# Reshaping a minibinder against UreE

The target was UreE, a urease accessory protein from Rhodobacter capsulatus. Its binding site combined aromatic and aliphatic side chains with charged neighbours, spread over helices, loops and strands.

Target sequence: MSLMHRASRVLPAGGWSGAADHIALDYEARFLRRKRLVAASGAEFLVDLPEVTNLRGGEAFALEDGRLIEVRCGLEPVLVVTGDLTRLAWHVGNRHTPCQIEPDRLLIRDDHVLETMLRGLGARVERRMEPFRPESGAYGSGRTMGHDHGPFHVHA

Starting 63-residue minibinder: QRTARVRRRERLFERLIRRFSPGARRRLRTRFRRALRQGDEDDADQIVAMLAHDNGLDYAALR

Folding the sequences together gives this model.
Amino acid sequence: MSLMHRASRVLPAGGWSGAADHIALDYEARFLRRKRLVAASGAEFLVDLPEVTNLRGGEAFALEDGRLIEVRCGLEPVLVVTGDLTRLAWHVGNRHTPCQIEPDRLLIRDDHVLETMLRGLGARVERRMEPFRPESGAYGSGRTMGHDHGPFHVHA
Amino acid sequence: QRTARVRRRERLFERLIRRFSPGARRRLRTRFRRALRQGDEDDADQIVAMLAHDNGLDYAALR
């Protein structure tokens, strides 16, 4: 039995090449600080980050042994929403719902109450299994090398 | 100390989940309570961090 290698850093999309392995993670599984995971090859590794990190598709775990494991967005149940997208997106945003915005459709995670609301607003709604890549928050990209902190000033 | 942190995280979980549908709340509570029963502090933190992110908040600042 070989030692389990640790991933203590995440490399941003576009900041690496040559990943020998990958892992598919759905939206909820992409919030990680510390967890044992199994890559597509069957290799076990320990994610061990300084703080809970919202992993994005196209990023990579950098293992201590130098290997890279690409993060891919896994398939998960989503609602595919079409109609008056500007108005529909406003309603989704007003409920603080993660939303993937495309020119001709919106995606949200499967939620019966939101489905009912959207249909009531005149949207067409289909349930599908797709990767889910919601819009980033207003306060930056999340992580690049684990040390990139955007200015965020909160005063009480 | 550890007990106070756990209680704070539980209160934050309940606050952050309020905006979700009843079905989503039940599913998330089930996952969160499972993490607590199993002593999986890391999964409990990961769940609450996701909920903070979904509400537009920084979990590190709230802990």

All structures and outcomes here were computed, so experiments might show different effects on binding. Substitutions were always in the binder, and the contact partners named for them belong to the target.

## 1. Positions 27 and 42

The first variant changed arginine 27 to serine and aspartate 42 to glutamate. The arginine had formed a salt bridge with Glu28, the aspartate with Arg33 and Arg34. It ranked far worse than the start. Serine made no lasting contact and glutamate bridged only Arg33, so lost charge pairing probably contributed.

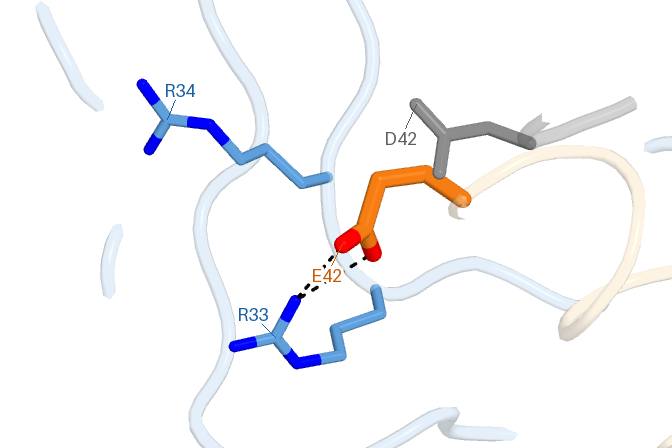
Aspartate 42 (gray) to glutamate (orange), with target Arg33 and Arg34 (blue). Only one of the repeated predictions is pictured each time, with dashes for its possible hydrogen bonds; a bond that most other predictions lack is treated as absent in the text.

## 2. Positions 21, 24, 53 and 54

Next came serine 21 to threonine, alanine 24 to valine, histidine 53 to threonine and aspartate 54 to methionine. The first two lay by Asp111; histidine had hydrogen-bonded to Tyr27 and Asn54, while aspartate engaged Tyr27, Pro98 and Arg109. The modelled interface deteriorated. Packing persisted, but the hydrogen bonds and salt bridge at these positions disappeared, a possible cost in this combination.

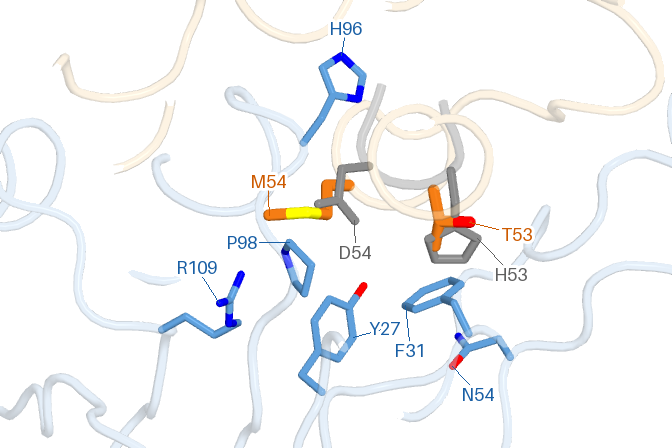
Aspartate 54 to methionine and histidine 53 to threonine, near target Tyr27, Phe31 and Arg109.

## 3. Positions 21, 45, 46 and 53

Serine 21 to threonine and histidine 53 to threonine returned with aspartate 45 to glutamate and glutamine 46 to valine. Aspartate had grazed Val52; glutamine had rested against Phe31, Leu32 and Val52 and hydrogen-bonded to the Arg33 and Arg34 backbone. The ranking hardly moved. Binder Thr21 reached Leu114 and the glutamate paired with Arg33, perhaps offsetting lost hydrogen bonds.

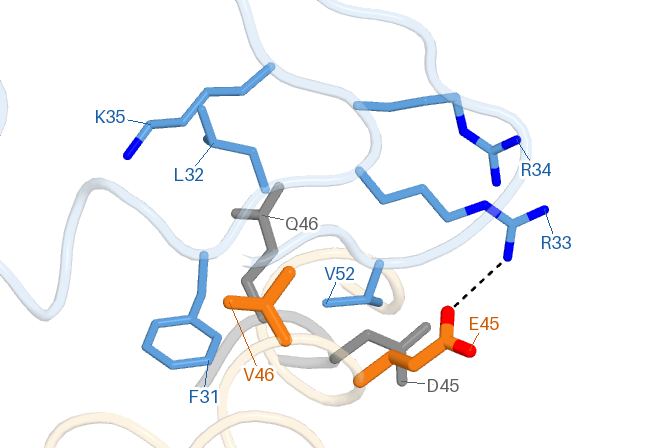
Glutamine 46 to valine and aspartate 45 to glutamate, near target Phe31, Arg33 and Val52.

## 4. Positions 6, 21, 23 and 46

Valine 6 to alanine and glycine 23 to proline, both at noncontacting positions, joined serine 21 to threonine and glutamine 46 to valine. This variant ranked worse than the start. The binder shifted, and neither threonine nor proline engaged the target; the contacts did not reveal why it moved.

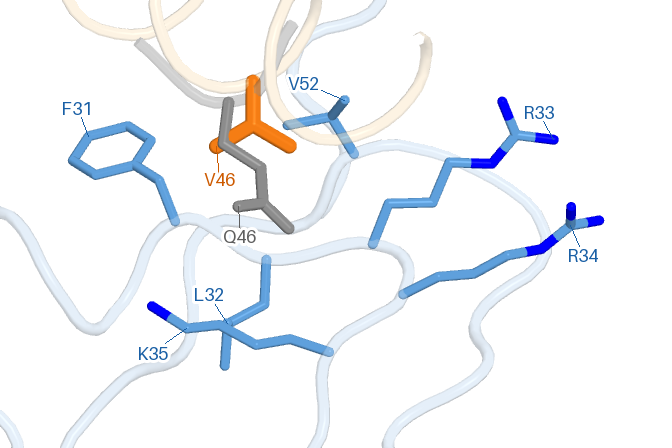
Glutamine 46 to valine, beside target Phe31, Leu32 and Val52.

## 5. Positions 19, 53, 54 and 55

This variant changed arginine 19 to serine, histidine 53 to leucine, aspartate 54 to asparagine and asparagine 55 to aspartate. Arginine had hydrogen-bonded to His96, which the old asparagine only brushed. The modelled interaction became much weaker. The new aspartate bonded to His96, but the binder moved and position 54 lost its Arg109 bridge. Rearranging so many polar contacts may have unseated it.

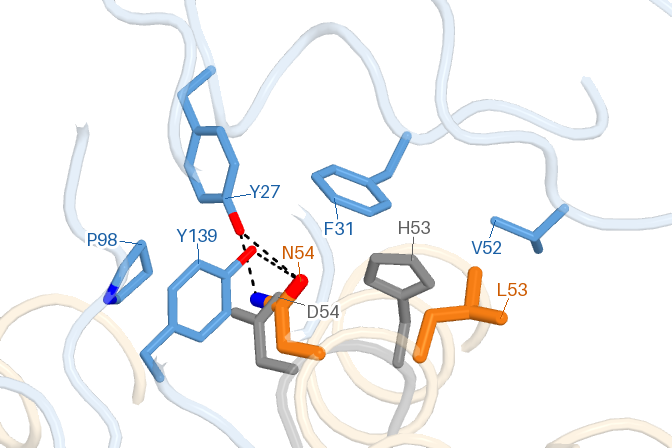
Aspartate 54 to asparagine and histidine 53 to leucine near target Tyr27, Phe31 and Tyr139, with the old binder overlaid on the new pose.

## 6. Positions 20, 30, 53 and 60

The substitutions were phenylalanine 20 to tyrosine, threonine 30 to arginine, histidine 53 to threonine and alanine 60 to arginine. Only histidine had been well engaged, though alanine grazed Glu51. The variant ranked slightly better and became the best design so far. Binder Thr53 still touched Phe31, and binder Arg60 paired with Glu51, a plausible source of the gain.

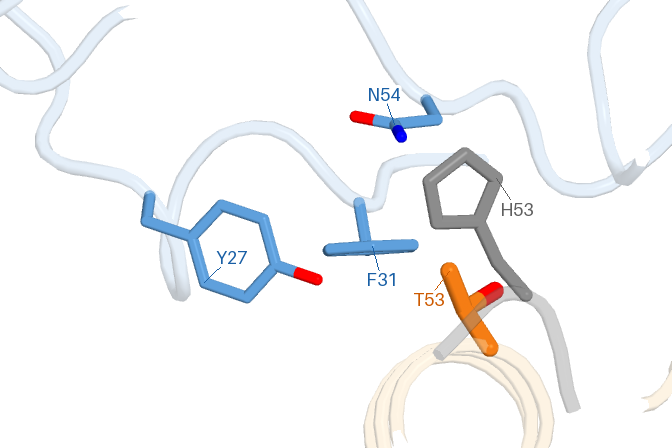
Histidine 53 to threonine, with target Tyr27, Phe31 and Asn54.

## 7. Positions 21, 23, 28 and 45

Onto that design went serine 21 to threonine, glycine 23 to proline, leucine 28 to glutamine and aspartate 45 to glutamate. The old residues had made glancing contacts at most. The modelled interface improved, and all four were kept.

Threonine hydrogen-bonded to Asp111 and nestled against Val113 and Leu114, while proline met His112 and Val113. Glutamine bonded to Glu28, and the longer glutamate reached Arg33 and Val52. Each suited its neighbours chemically, so any could have contributed.

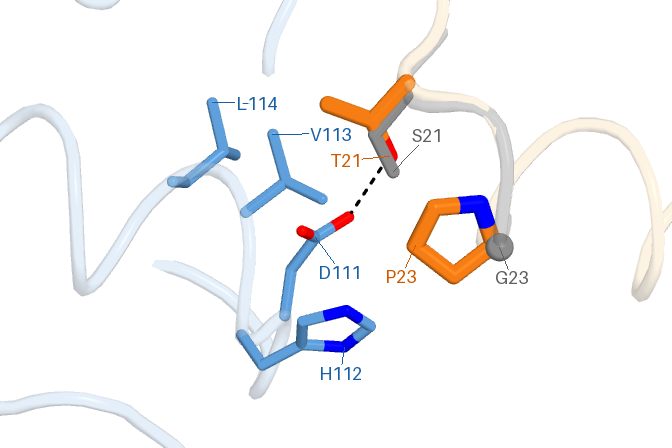
Serine 21 to threonine and glycine 23 to proline near target Asp111 through Leu114, with the old binder overlaid on the new pose.

## 8. Positions 19, 46, 50 and 54

Arginine 19 to leucine, glutamine 46 to valine, methionine 50 to arginine and aspartate 54 to methionine came together. The original methionine had lain across Tyr27, Glu28 and Phe31. The set was predicted to diminish binding sharply. Binder Arg50 missed Tyr27, the pose changed, and binder Thr21 left Asp111. A charge may have fitted this aromatic patch poorly, although it was not tested alone.

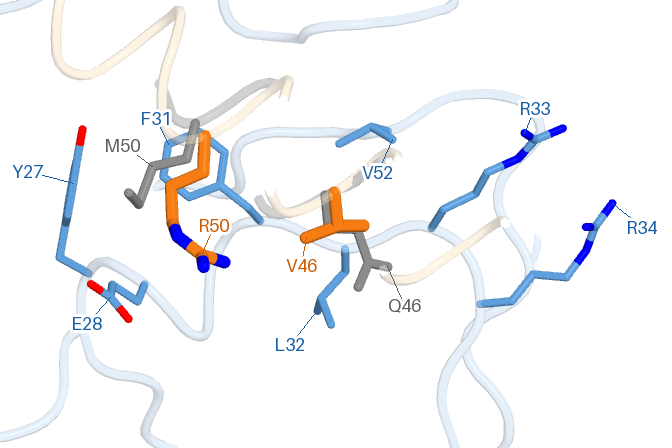
Glutamine 46 to valine and methionine 50 to arginine, near target Tyr27, Glu28, Phe31 and Val52.

## 9. Positions 46 and 54

Glutamine 46 to valine and aspartate 54 to methionine were then tried as a pair, replacing polar partners of the Arg33 and Arg34 backbone, Tyr27 and Arg109. The variant ranked far worse than the best design so far. Both kept their packing without those polar bonds, and binder Asp42 lost its Arg33 bridge. The combined losses may have mattered in this background, but did not explain the drop's size.

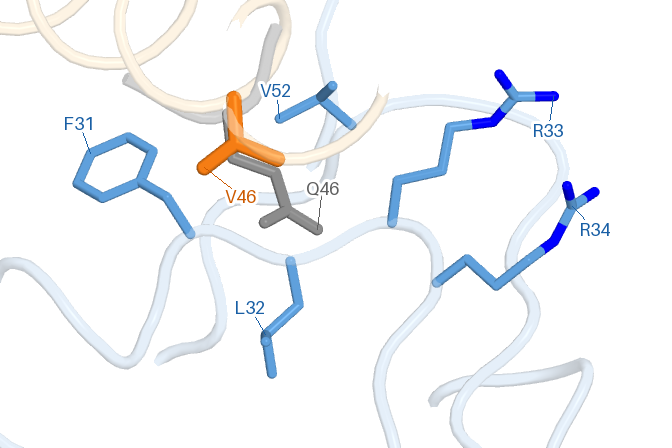
Glutamine 46 to valine, with target Phe31 through Arg34 and Val52.

## 10. Positions 54 and 55

Here aspartate 54 to methionine, at the Tyr27 and Arg109 contact, accompanied asparagine 55 to alanine, beside His96. The modelled interaction grew slightly stronger, and both were carried forward. Methionine lay against Tyr27 and Pro98, while alanine only skimmed His96. Nonpolar neighbours may have suited this surface, though the contacts showed no clear gain.

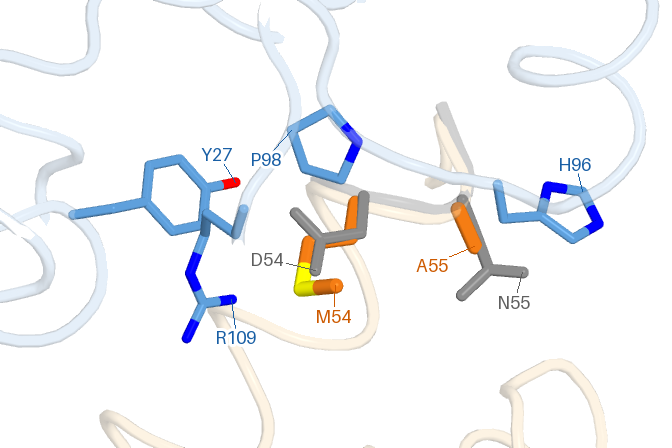
Aspartate 54 to methionine and asparagine 55 to alanine, with target Tyr27, His96, Pro98 and Arg109.

## 11. Positions 20, 21, 56 and 58

Four loop residues changed: tyrosine 20 to serine, threonine 21 to arginine, glycine 56 to valine and aspartate 58 to phenylalanine. Tyrosine had touched His96, threonine had held Asp111, and the others grazed Tyr139. The result ranked far worse. The binder could not be placed reliably, leaving no contacts to interpret.

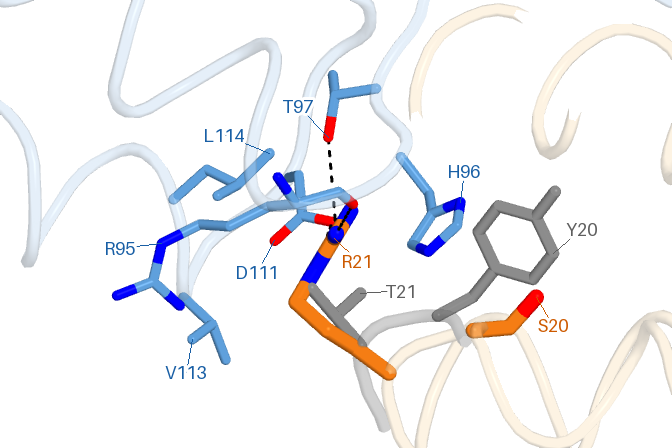
Threonine 21 to arginine and tyrosine 20 to serine, near target His96, Asp111 and Leu114.

## 12. Positions 21, 27, 50 and 58

Threonine 21 to tyrosine, arginine 27 to asparagine, methionine 50 to histidine and aspartate 58 to leucine replaced residues facing Asp111, Glu28, Phe31 and Tyr139, respectively. This too ranked far worse, with no trustworthy placement. Like the preceding variant, it put bulk at position 21, hinting at limited room without isolating the cause.

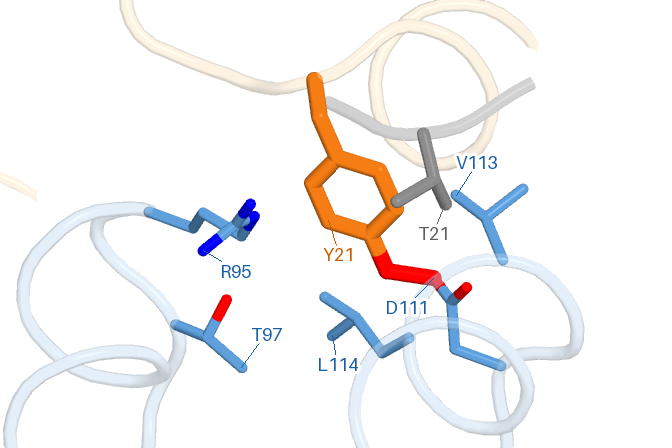
Threonine 21 to tyrosine, near target Asp111, Val113 and Leu114.

## 13. Positions 22, 24, 26 and 46

Proline 22 to glutamate, alanine 24 to valine and arginine 26 to glutamate accompanied glutamine 46 to valine. The first three had only brushed Val113, Asp111 and His112. Predicted binding was essentially unchanged. Neither glutamate engaged the target and binder Val46 preserved the packing, suggesting that glutamine's hydrogen bonds were dispensable here.

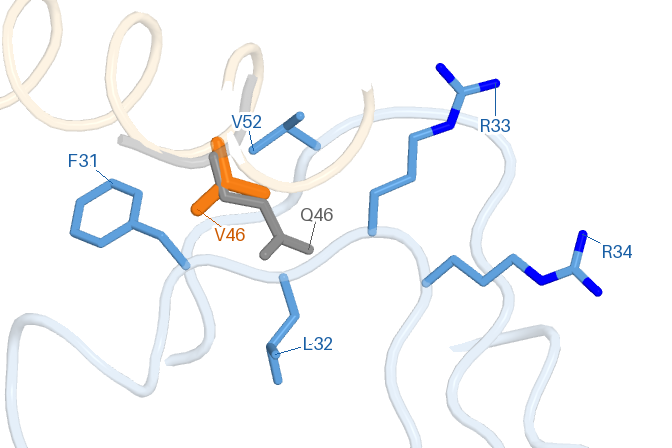
Glutamine 46 to valine, facing target Phe31, Leu32 and Val52.

## 14. Positions 6, 19, 28 and 46

This variant combined valine 6 to alanine, arginine 19 to leucine, glutamine 28 to asparagine and glutamine 46 to valine. Arginine had touched His96, and binder Gln28 had bonded to target Glu28. It ranked about level with the best design so far. Leucine maintained the His96 contact, while the shorter asparagine scarcely reached Glu28, an apparently tolerable loss.

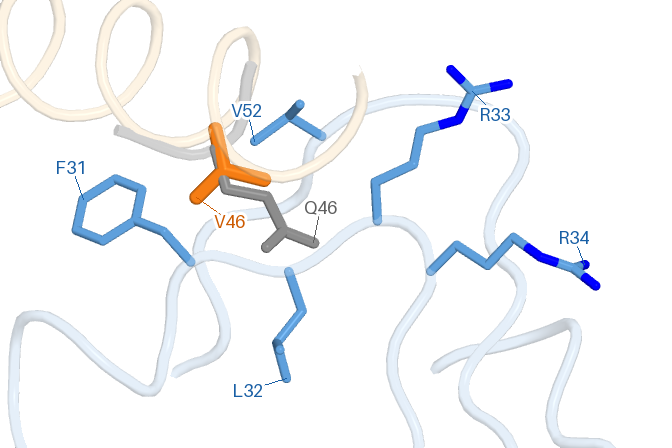
Glutamine 46 to valine, alongside target Phe31 through Arg34 and Val52.

## 15. Positions 23 and 45

Proline 23 to glycine and glutamate 45 to aspartate restored two starting residues. Proline had contacted His112 and Val113, glutamate Arg33 and Val52. The modelled interaction weakened. Glycine made no stable contact and aspartate merely grazed Val52, suggesting that the ring's packing, the longer acid's reach, or both had been useful.

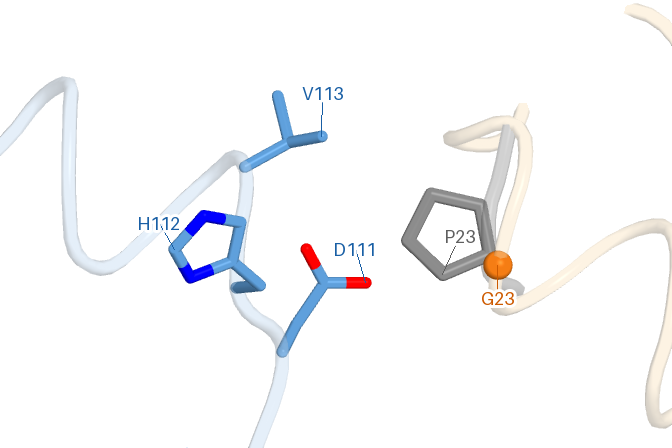
Proline 23 to glycine, with target Asp111, His112 and Val113.

## 16. Positions 19, 20, 23 and 25

The next set was arginine 19 to leucine, tyrosine 20 to glutamine, proline 23 to serine and arginine 25 to glutamine. The first two had leaned on His96, proline on His112 and Val113, and the last had no steady partner. The modelled interface neither improved nor deteriorated appreciably. Serine hydrogen-bonded to Asp111, possibly compensating for proline's packing.

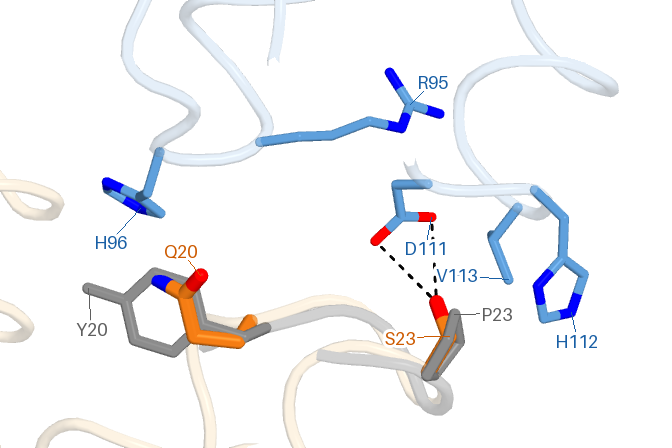
Proline 23 to serine and tyrosine 20 to glutamine, near target His96, Asp111 and Val113.

## 17. Positions 9, 24, 38 and 46

Arginine 9 to leucine and glutamine 38 to alanine, neither in contact, joined alanine 24 to valine, near Asp111, and glutamine 46 to valine, on Phe31, Leu32 and Val52. Together they were predicted to boost binding slightly and were retained. Binder Val46 kept those hydrophobic partners, but the contacts offered no clear explanation for the gain.

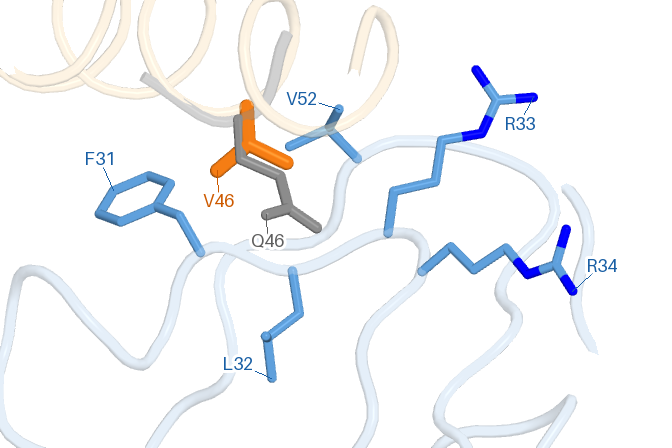
Glutamine 46 to valine, against target Phe31, Leu32 and Val52.

## 18. Positions 22 and 31

This variant changed proline 22 to valine and arginine 31 to threonine. Proline had skimmed Val113, while arginine had formed a salt bridge with Glu28. The modelled interface deteriorated greatly. Neither replacement held the target, and the shifted binder lost the bond from its Thr21 to Asp111. The missing salt bridge was a likely factor, though proline's rigidity may also have mattered.

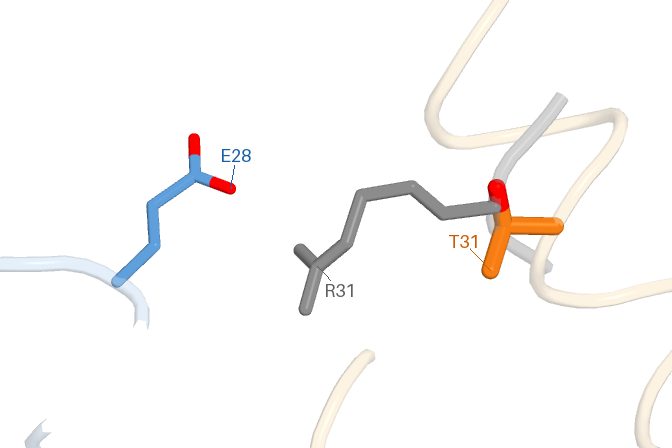
Arginine 31 to threonine, with target Glu28.

## What the predictions favored

Variant 17 was the best overall, ranking far better than the start with a confidently predicted interface.

Final sequence: QRTARVRRLERLFERLIRRYTPPVRRRQRRRFRRALRAGDEDDAEVIVAMLATMAGLDYRALR

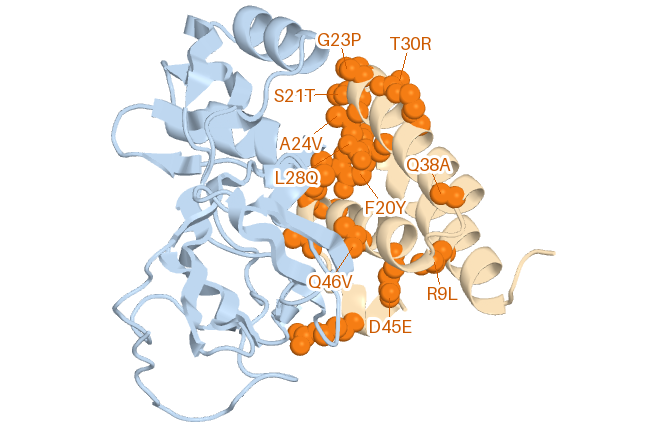
The final complex, with the target pale blue, the binder pale orange and side chains differing from the start as orange spheres.

The predictions favored a largely nonpolar face on the binder's third helix, where Val46, Ala49, Met50, Thr53 and Met54 covered target Tyr27, Phe31, Leu32, Val52 and Pro98. Context mattered: binder Val46 and Met54 fared badly together while Asn55 remained, yet were accommodated in designs carrying Ala55.

Around that face, the preferred designs offered complementary polar groups: binder Arg27, Gln28 and Arg31 toward target Glu28, a long acid at 45 toward target Arg33, and a C-terminal arginine near target Glu51. At target Asp111 through Leu114, they favored a small hydroxyl-bearing threonine at binder position 21 and proline at 23, where serine was also tolerated.

The changes to avoid, all inferred from combined substitutions, were removing binder Arg27 or Arg31, putting a bulky residue at 21, and replacing Met50 with a polar or charged side chain.